# Mutating a nanobody against an anti-sigma factor antagonist

Our target was an anti-sigma factor antagonist from Pseudonocardiaceae.

Target sequence: MELVITADRSDDAVIVRAKGEVDLGTVAQLTSALDAACDEASPPLAVVADLGGVTFLASSGLSALVRAHERCEDAGTPLRVIVGNRAVLRGFEVTGLDKLLDIREGE

Starting nanobody, numbered sequentially along the chain: QVQLVESGGGLVQPGGSLRLSCAASGFKVRLSDMTWVRQAPGKGPEWIADISALGDIDRDDSTKGRFTISRDNAKNTLYLQMTSLKPEDTALYYCTAIPILSRLDGSGKEYRGPGTQVTVSS

Predicted starting complex, target first:
Amino acid sequence: MELVITADRSDDAVIVRAKGEVDLGTVAQLTSALDAACDEASPPLAVVADLGGVTFLASSGLSALVRAHERCEDAGTPLRVIVGNRAVLRGFEVTGLDKLLDIREGE
Amino acid sequence: QVQLVESGGGLVQPGGSLRLSCAASGFKVRLSDMTWVRQAPGKGPEWIADISALGDIDRDDSTKGRFTISRDNAKNTLYLQMTSLKPEDTALYYCTAIPILSRLDGSGKEYRGPGTQVTVSS
């Protein structure tokens, strides 16, 4: 039941890094961080949701990312999602989100 | 709050054209499966066309040469362009939506607008 969120900034993005498990008990932290990042990012900055440290992503986490995408899109800000393992990537694939959102594999 | 509002219906002569709009709020048309349906008095609903979130279109054979579904994701609006209208096209036309969020929350909730009346009469 532990999720650690950190924020960072690069020349072209506001970055939200998540480590741990995203489920009903932890997703509020991710939602709050993504909302803050979207508010902070002005075009041409992107928002990056770096899930490279996420070991489990429940349906509530997928919903949080869709809502963040909609919020960022309304603000004119691109949202990019980085995934770090196959199990998390598979969650996007089985829902079709890998084709609707900008999903990248990390290095 | 999810809402769908259709417009563009009315009275038109046979052979005429109409463009129906379905304005969506509370969800993104780009992230949704959208459908046009019509229902004539005394008949069951008749599927016309749908467009998936990925943009894949499927259309009923009987109207596909005359009716075209499209969307404008920036305006969050679904369209039905109707041409060569016939009296048998007279019906209430409405849109439906299944947003991806409805799939993710497990409800499968499908939303429907109140419809816009199309009447084709000489």

All the structures and effects that follow were predicted by computer, and none was checked at the bench.

## CDR3 and the target helix around Val66

The first mutant carried Leu101Trp, in the nanobody's CDR3, and it was predicted to bind better than the starting design. Leucine had rested against Ser63, Val66 and Arg67 on a target helix. Tryptophan covered the same residues, and its backbone also formed a hydrogen bond to Ser63. A broad, flat ring may suit a surface made of a valine and the long stem of an arginine.

The rest of the binder adjusted too. Leu54 reached the target's Gly96, Leu104 met Ser63, and Asp105 hydrogen-bonded to that same serine. Meanwhile Ala53, Ile100 and Leu104 eased away from the target's Leu100, Leu97 and Thr95, respectively. This mutant became the running best.

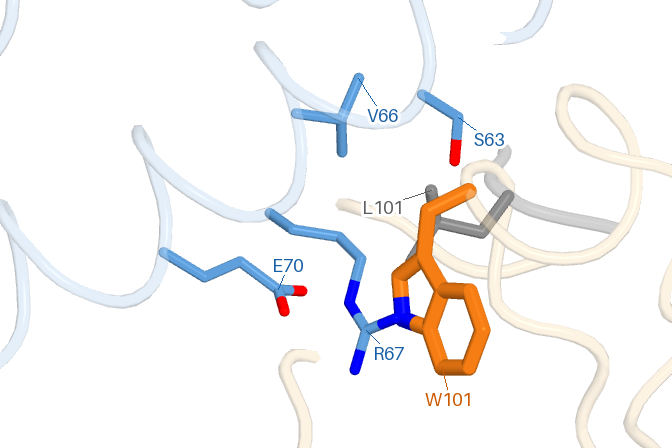
Leu101Trp is shown with the old side chain in gray, the new one in orange, and target residues Ser63, Val66, Arg67 and Glu70 in blue. Here and below, any dashes link polar atoms that lie close in one sampled model; the discussion ignores those that don't recur across predictions.

## CDR2 and CDR1 around the target's Leu100

With Leu54Gln, in CDR2, predicted binding was much weaker. Leucine had lain against the target's Gly96, Lys99 and Leu100, whereas glutamine only grazed Thr95, Gly96 and Leu100. Farther off, the binder gained hydrogen bonds to the target's Glu70 but lost some contact with Ser63 and Val66. Glutamine is about as large as leucine, so the likely problem was a polar amide on a patch that preferred hydrocarbon. Leu54 stayed.

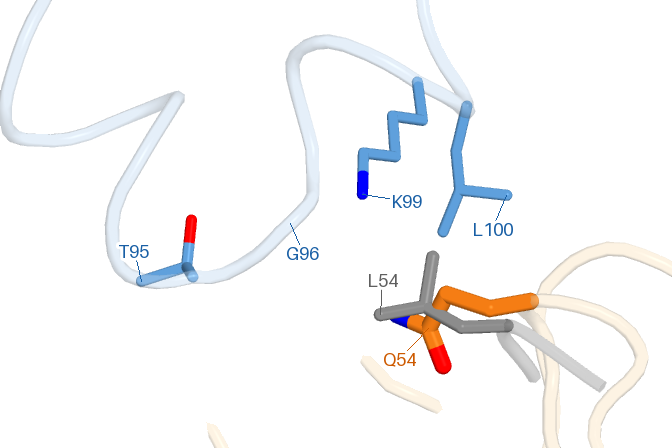
Leu54Gln appears beside target residues Thr95, Gly96, Lys99 and Leu100.

Over in CDR1, the Arg30Asn mutant was predicted to bind worse than the running best. Consider what arginine had been doing: it formed a salt bridge with the target's Glu73 and hydrogen-bonded to His69 and the backbone of Leu100. Asparagine merely brushed Leu100. Being short and neutral, it presumably could replace neither the reach nor the charge. Hydrogen bonds to Glu70 again appeared elsewhere, while contacts with the target's Gly96, Val66 and Ser63 slipped. The mutation was dropped.

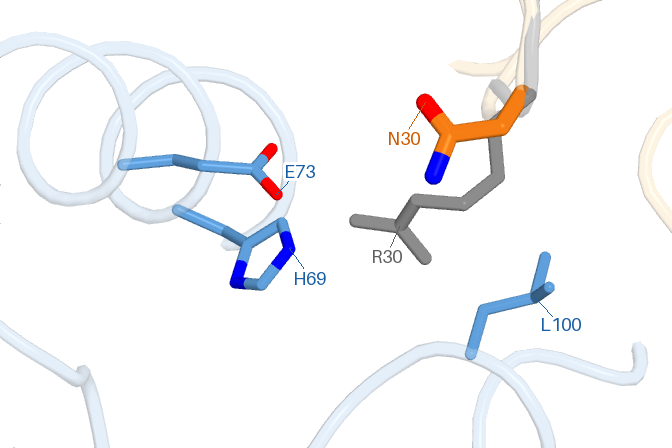
Arg30Asn is drawn with the target's His69, Glu73 and Leu100.

## Position 104 in CDR3 and position 28 in CDR1

Next came Leu104Thr, which made predicted binding far weaker. The binder's Leu104 had nestled against the target's Leu62 and Ser63. With threonine there, the nanobody could not be placed reliably on the target, so we had no new contacts to read. One reasonable inference is that a shorter, partly polar side chain could not supply leucine's hydrophobic surface.

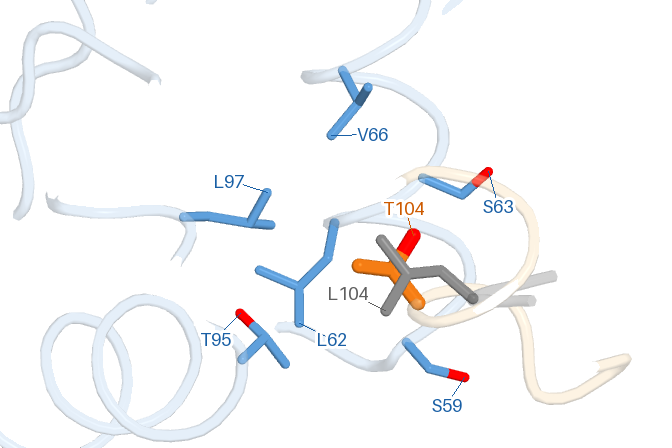
Leu104Thr is shown among target residues Ser59, Leu62, Ser63, Val66, Thr95 and Leu97.

Lys28Asp reversed a charge in CDR1, and this mutant was predicted to bind much worse. Lysine had leaned on the target's Glu70 and formed a salt bridge with Asp74. The aspartate version gave no dependable binding arrangement. With Glu70, Glu73 and Asp74 clustered on this stretch of the target, another negative charge was probably repelled.

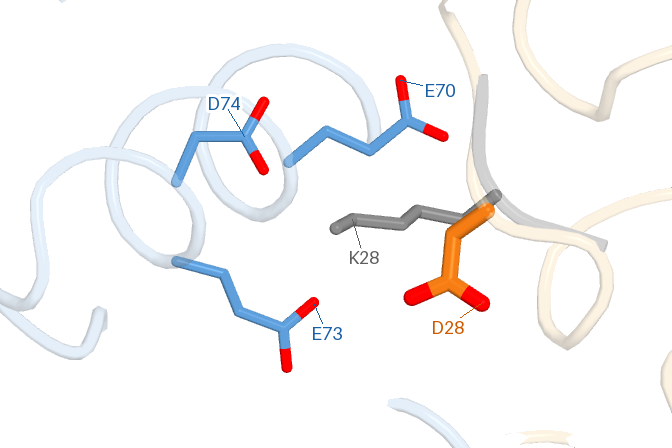
Lys28Asp, with the mutant laid onto the earlier design's pose, is shown near the target's Glu70, Glu73 and Asp74.

At the same position, Lys28Ser left predicted binding about unchanged. Serine gave up the salt bridge to Asp74, but it still lay against Glu70 and made a backbone hydrogen bond to it. Taken together, these mutants suggested that avoiding a negative charge here mattered more than supplying a positive one. A salt bridge can look important in a structure and still be replaceable. With nothing gained, the running best kept Lys28.

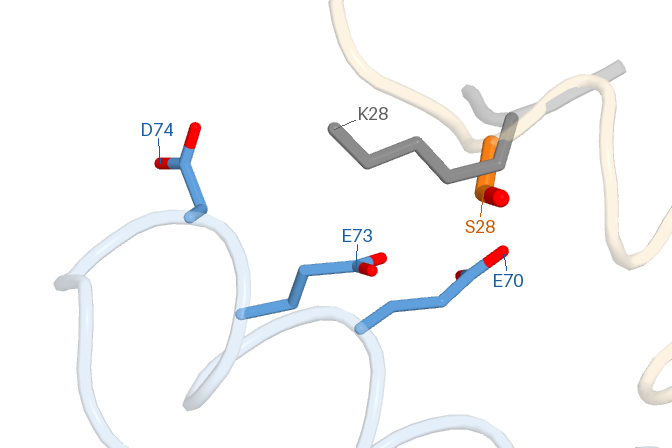
Lys28Ser appears with target residues Glu70, Glu73 and Asp74.

Back in CDR3, Leu104His gave much weaker predicted binding. Where leucine had met the target's Leu62 and Ser63, histidine yielded no trustworthy complex to inspect. Histidine has plenty of bulk, so filling space was apparently not enough. Like threonine, it differs from leucine in both shape and polarity, and either could have mattered. The running best still carried only Leu101Trp.

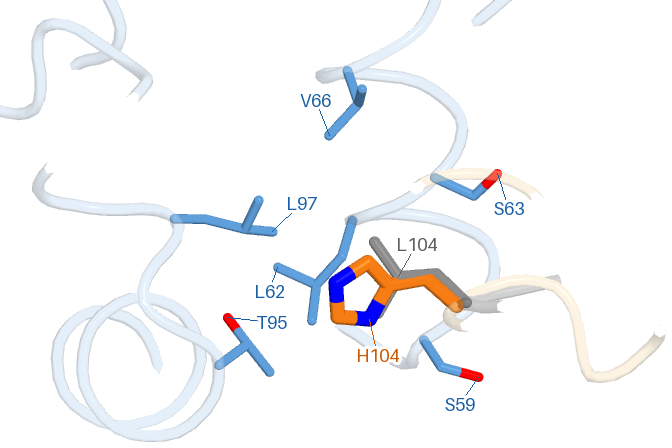
Leu104His is drawn with the target's Ser59, Leu62, Ser63, Val66, Thr95 and Leu97.

## Along CDR3: positions 108 and 101

The Gly108Asp mutant was predicted to bind better. Neither the glycine nor the aspartate made any lasting contact with the target, so the contacts did not explain the result. Glycine is unusually flexible, and replacing it might have steadied CDR3, but that is conjecture. This mutant became the running best, carrying both Leu101Trp and Gly108Asp forward.

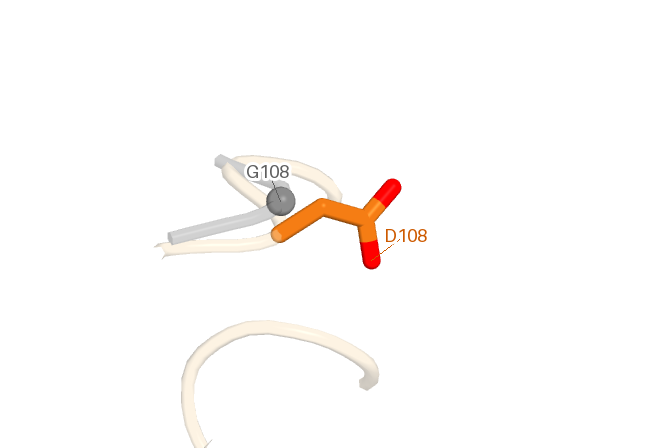
Gly108Asp is shown in close-up, with no target residue near enough to be drawn.

On that new background, the Trp101Tyr mutant was predicted to bind about equally well. Tyrosine reproduced what tryptophan had done, covering the target's Ser63, Val66 and Arg67 and keeping the backbone hydrogen bond to Ser63. The site seemed content with either aromatic side chain, with no special need for the larger indole. Trp101 remained in the running best.

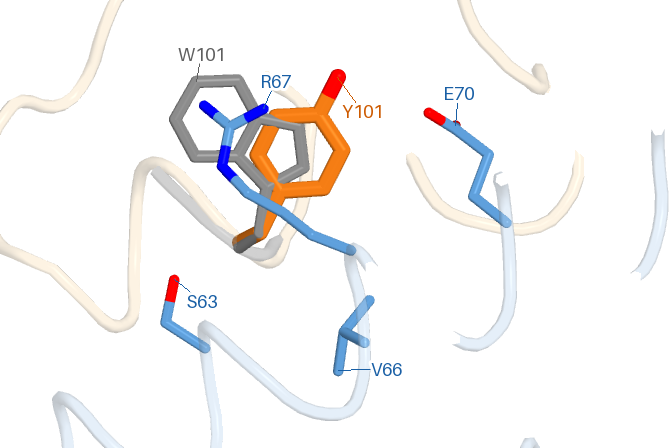
Trp101Tyr appears beside target residues Ser63, Val66, Arg67 and Glu70.

## Position 53 in CDR2

With Ala53Leu, predicted binding became far weaker. Alanine had made only glancing contact with the target's Leu100, and you might have expected a larger hydrophobic residue to close the gap. Instead, the modelled nanobody found no convincing position on the target. Perhaps there was no room for leucine, either at the interface or within the loop itself.

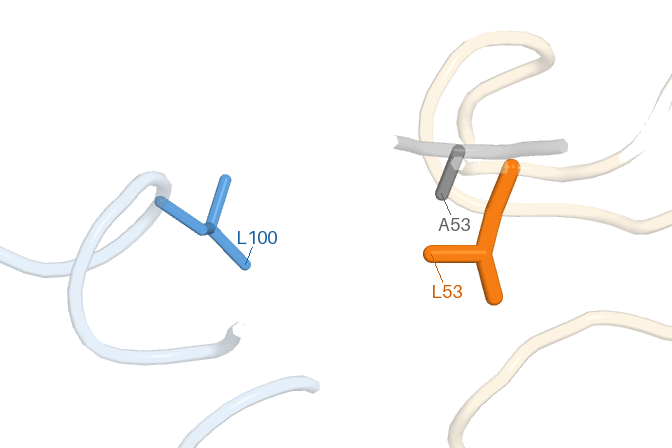
Ala53Leu is shown next to the target's Leu100.

The Ala53Glu mutant was also predicted to bind much worse. Again, alanine's light touch on Leu100 gave way to a complex too uncertain to interpret. Leucine is greasy and glutamate is charged, but both are larger than alanine, which made size the simplest shared explanation. A light contact need not mean spare room. Ala53 was retained.

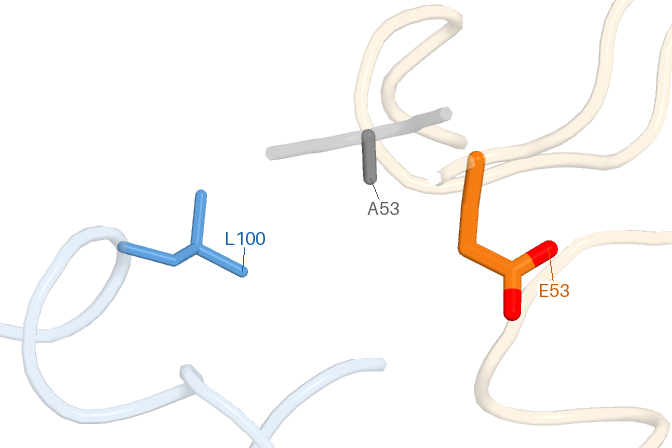
Ala53Glu is drawn with target residue Leu100.

## CDR3 around the target's Ser63 and Arg67

Leu104Thr then came up again, this time alongside Asp108, and predicted binding was far weaker than for the running best. As before, no reliable arrangement replaced the one in which leucine met the target's Leu62 and Ser63. Whatever Asp108 contributed, it evidently could not make up for losing this leucine.

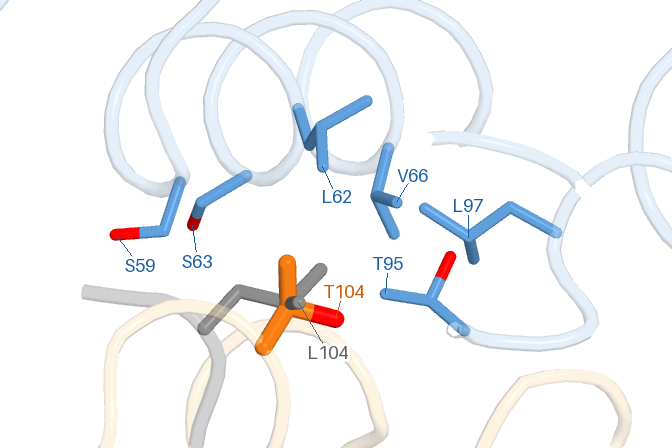
Leu104Thr appears with target residues Ser59, Leu62, Ser63, Val66, Thr95 and Leu97.

Trp101Ser produced a mutant that was predicted to bind worse. Serine preserved the backbone hydrogen bond to the target's Ser63 and still touched Val66 and Arg67, but it no longer packed against Ser63. A new salt bridge between the binder's Asp105 and the target's Arg67 was not enough to compensate. The ring's broad surface therefore seemed to contribute something beyond the backbone bond.

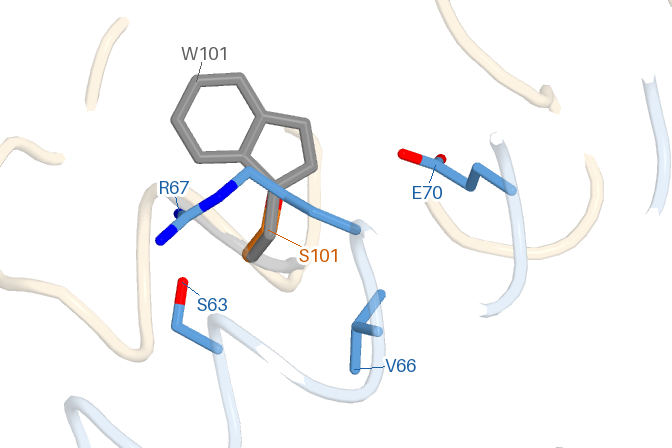
Trp101Ser is shown with the target's Ser63, Val66, Arg67 and Glu70.

For Asp105Glu, predicted binding was much weaker. In the running best, aspartate only skimmed the target's Ser63. The longer glutamate pressed against that serine, hydrogen-bonded to it and formed a salt bridge with Arg67. The binder's Trp101, meanwhile, gained a hydrogen bond to the target's Glu70 and lost its packing against Ser63.

On paper that was a richer interface, so the contacts did not readily account for so large a setback. Glutamate may have nudged the tryptophan out of its preferred position. Whatever the cause, added polar contacts were no guarantee of improvement, and Asp105 stayed.

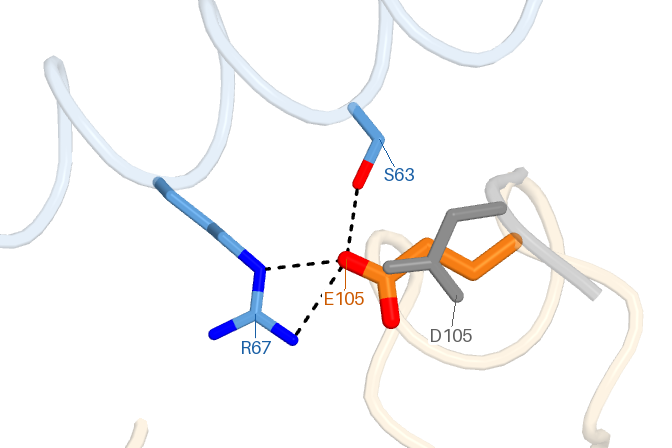
Asp105Glu is drawn beside target residues Ser63 and Arg67.

Trp101Leu restored the original residue, and the mutant was predicted to bind far worse than the running best. Leucine still lay on the target's Ser63, Val66 and Arg67, but the backbone hydrogen bond disappeared. Some earlier shifts reversed as well: the binder's Ala53 and Leu104 returned to the target's Leu100 and Thr95, and Leu54 left Gly96.

Notice that leucine cost more than serine had, so size alone could not order these results. Tryptophan and tyrosine offered both a ring and the backbone bond, serine only the bond, and leucine neither. Plausibly both features counted.

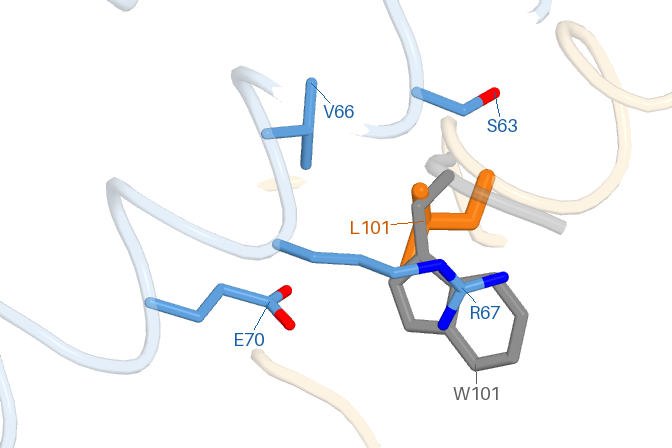
Trp101Leu appears with the target's Ser63, Val66, Arg67 and Glu70.

## Position 54 in CDR2

Predicted binding was much weaker with Leu54Ser. Leucine's packing against the target's Gly96, Lys99 and Leu100 vanished, and serine held no consistent contact of its own. A small polar residue had now fared as the larger glutamine did, supporting the idea that this patch needed a substantial hydrophobic side chain. The mutation was not kept.

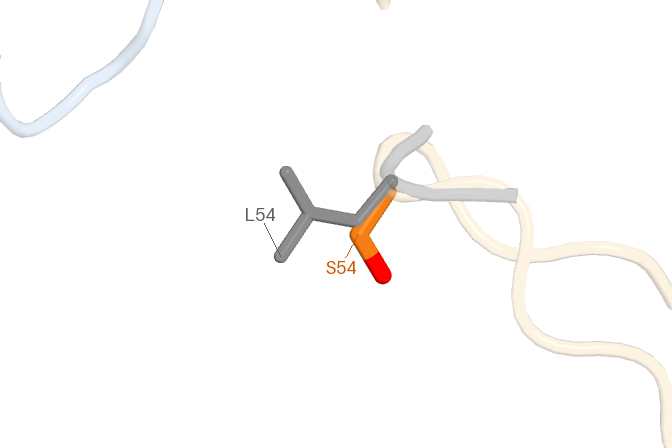
Leu54Ser is shown with the old binder laid onto the new pose and no target residue close enough to be drawn.

## The whole interface

The best design overall carried Leu101Trp and Gly108Asp. It was predicted to bind far better than the starting nanobody, and its interface was modelled with confidence.

Final sequence: QVQLVESGGGLVQPGGSLRLSCAASGFKVRLSDMTWVRQAPGKGPEWIADISALGDIDRDDSTKGRFTISRDNAKNTLYLQMTSLKPEDTALYYCTAIPIWSRLDGSDKEYRGPGTQVTVSS

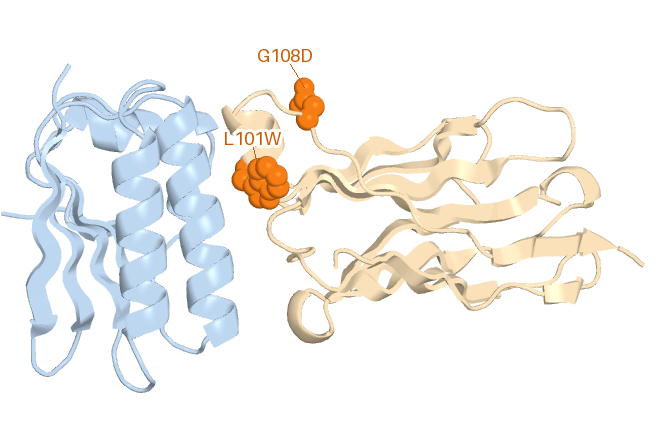
The whole final complex is shown with the target in pale blue, the binder in pale orange, and the side chains that differ from the start as orange spheres.

So what did this target want from a binder? In CDR3, the predictions favored an aromatic residue at 101, tryptophan or tyrosine, lying across the target's Ser63, Val66 and Arg67 with a backbone hydrogen bond to Ser63. They favored leucine at 104, against Leu62 and Ser63, and aspartate over glycine at 108, for reasons the contacts did not reveal.

In CDR2, they favored a small alanine at 53 and a hydrophobic leucine at 54, by the target's Gly96, Lys99 and Leu100. In CDR1, they favored a long, positive arginine at 30, reaching His69, Glu73 and the Leu100 backbone, while 28 accepted either lysine or serine. The binder's Leu31 also rested on the target's Glu70 and Leu100, and its Ile100 on Val66, but neither position was varied.

The predictions argued against a negative charge at 28, a short neutral residue at 30, extra bulk at 53, and polar replacements for the leucines at 54 and 104. They also disfavored leucine or serine at 101, and glutamate at 105, however attractive its new contacts looked.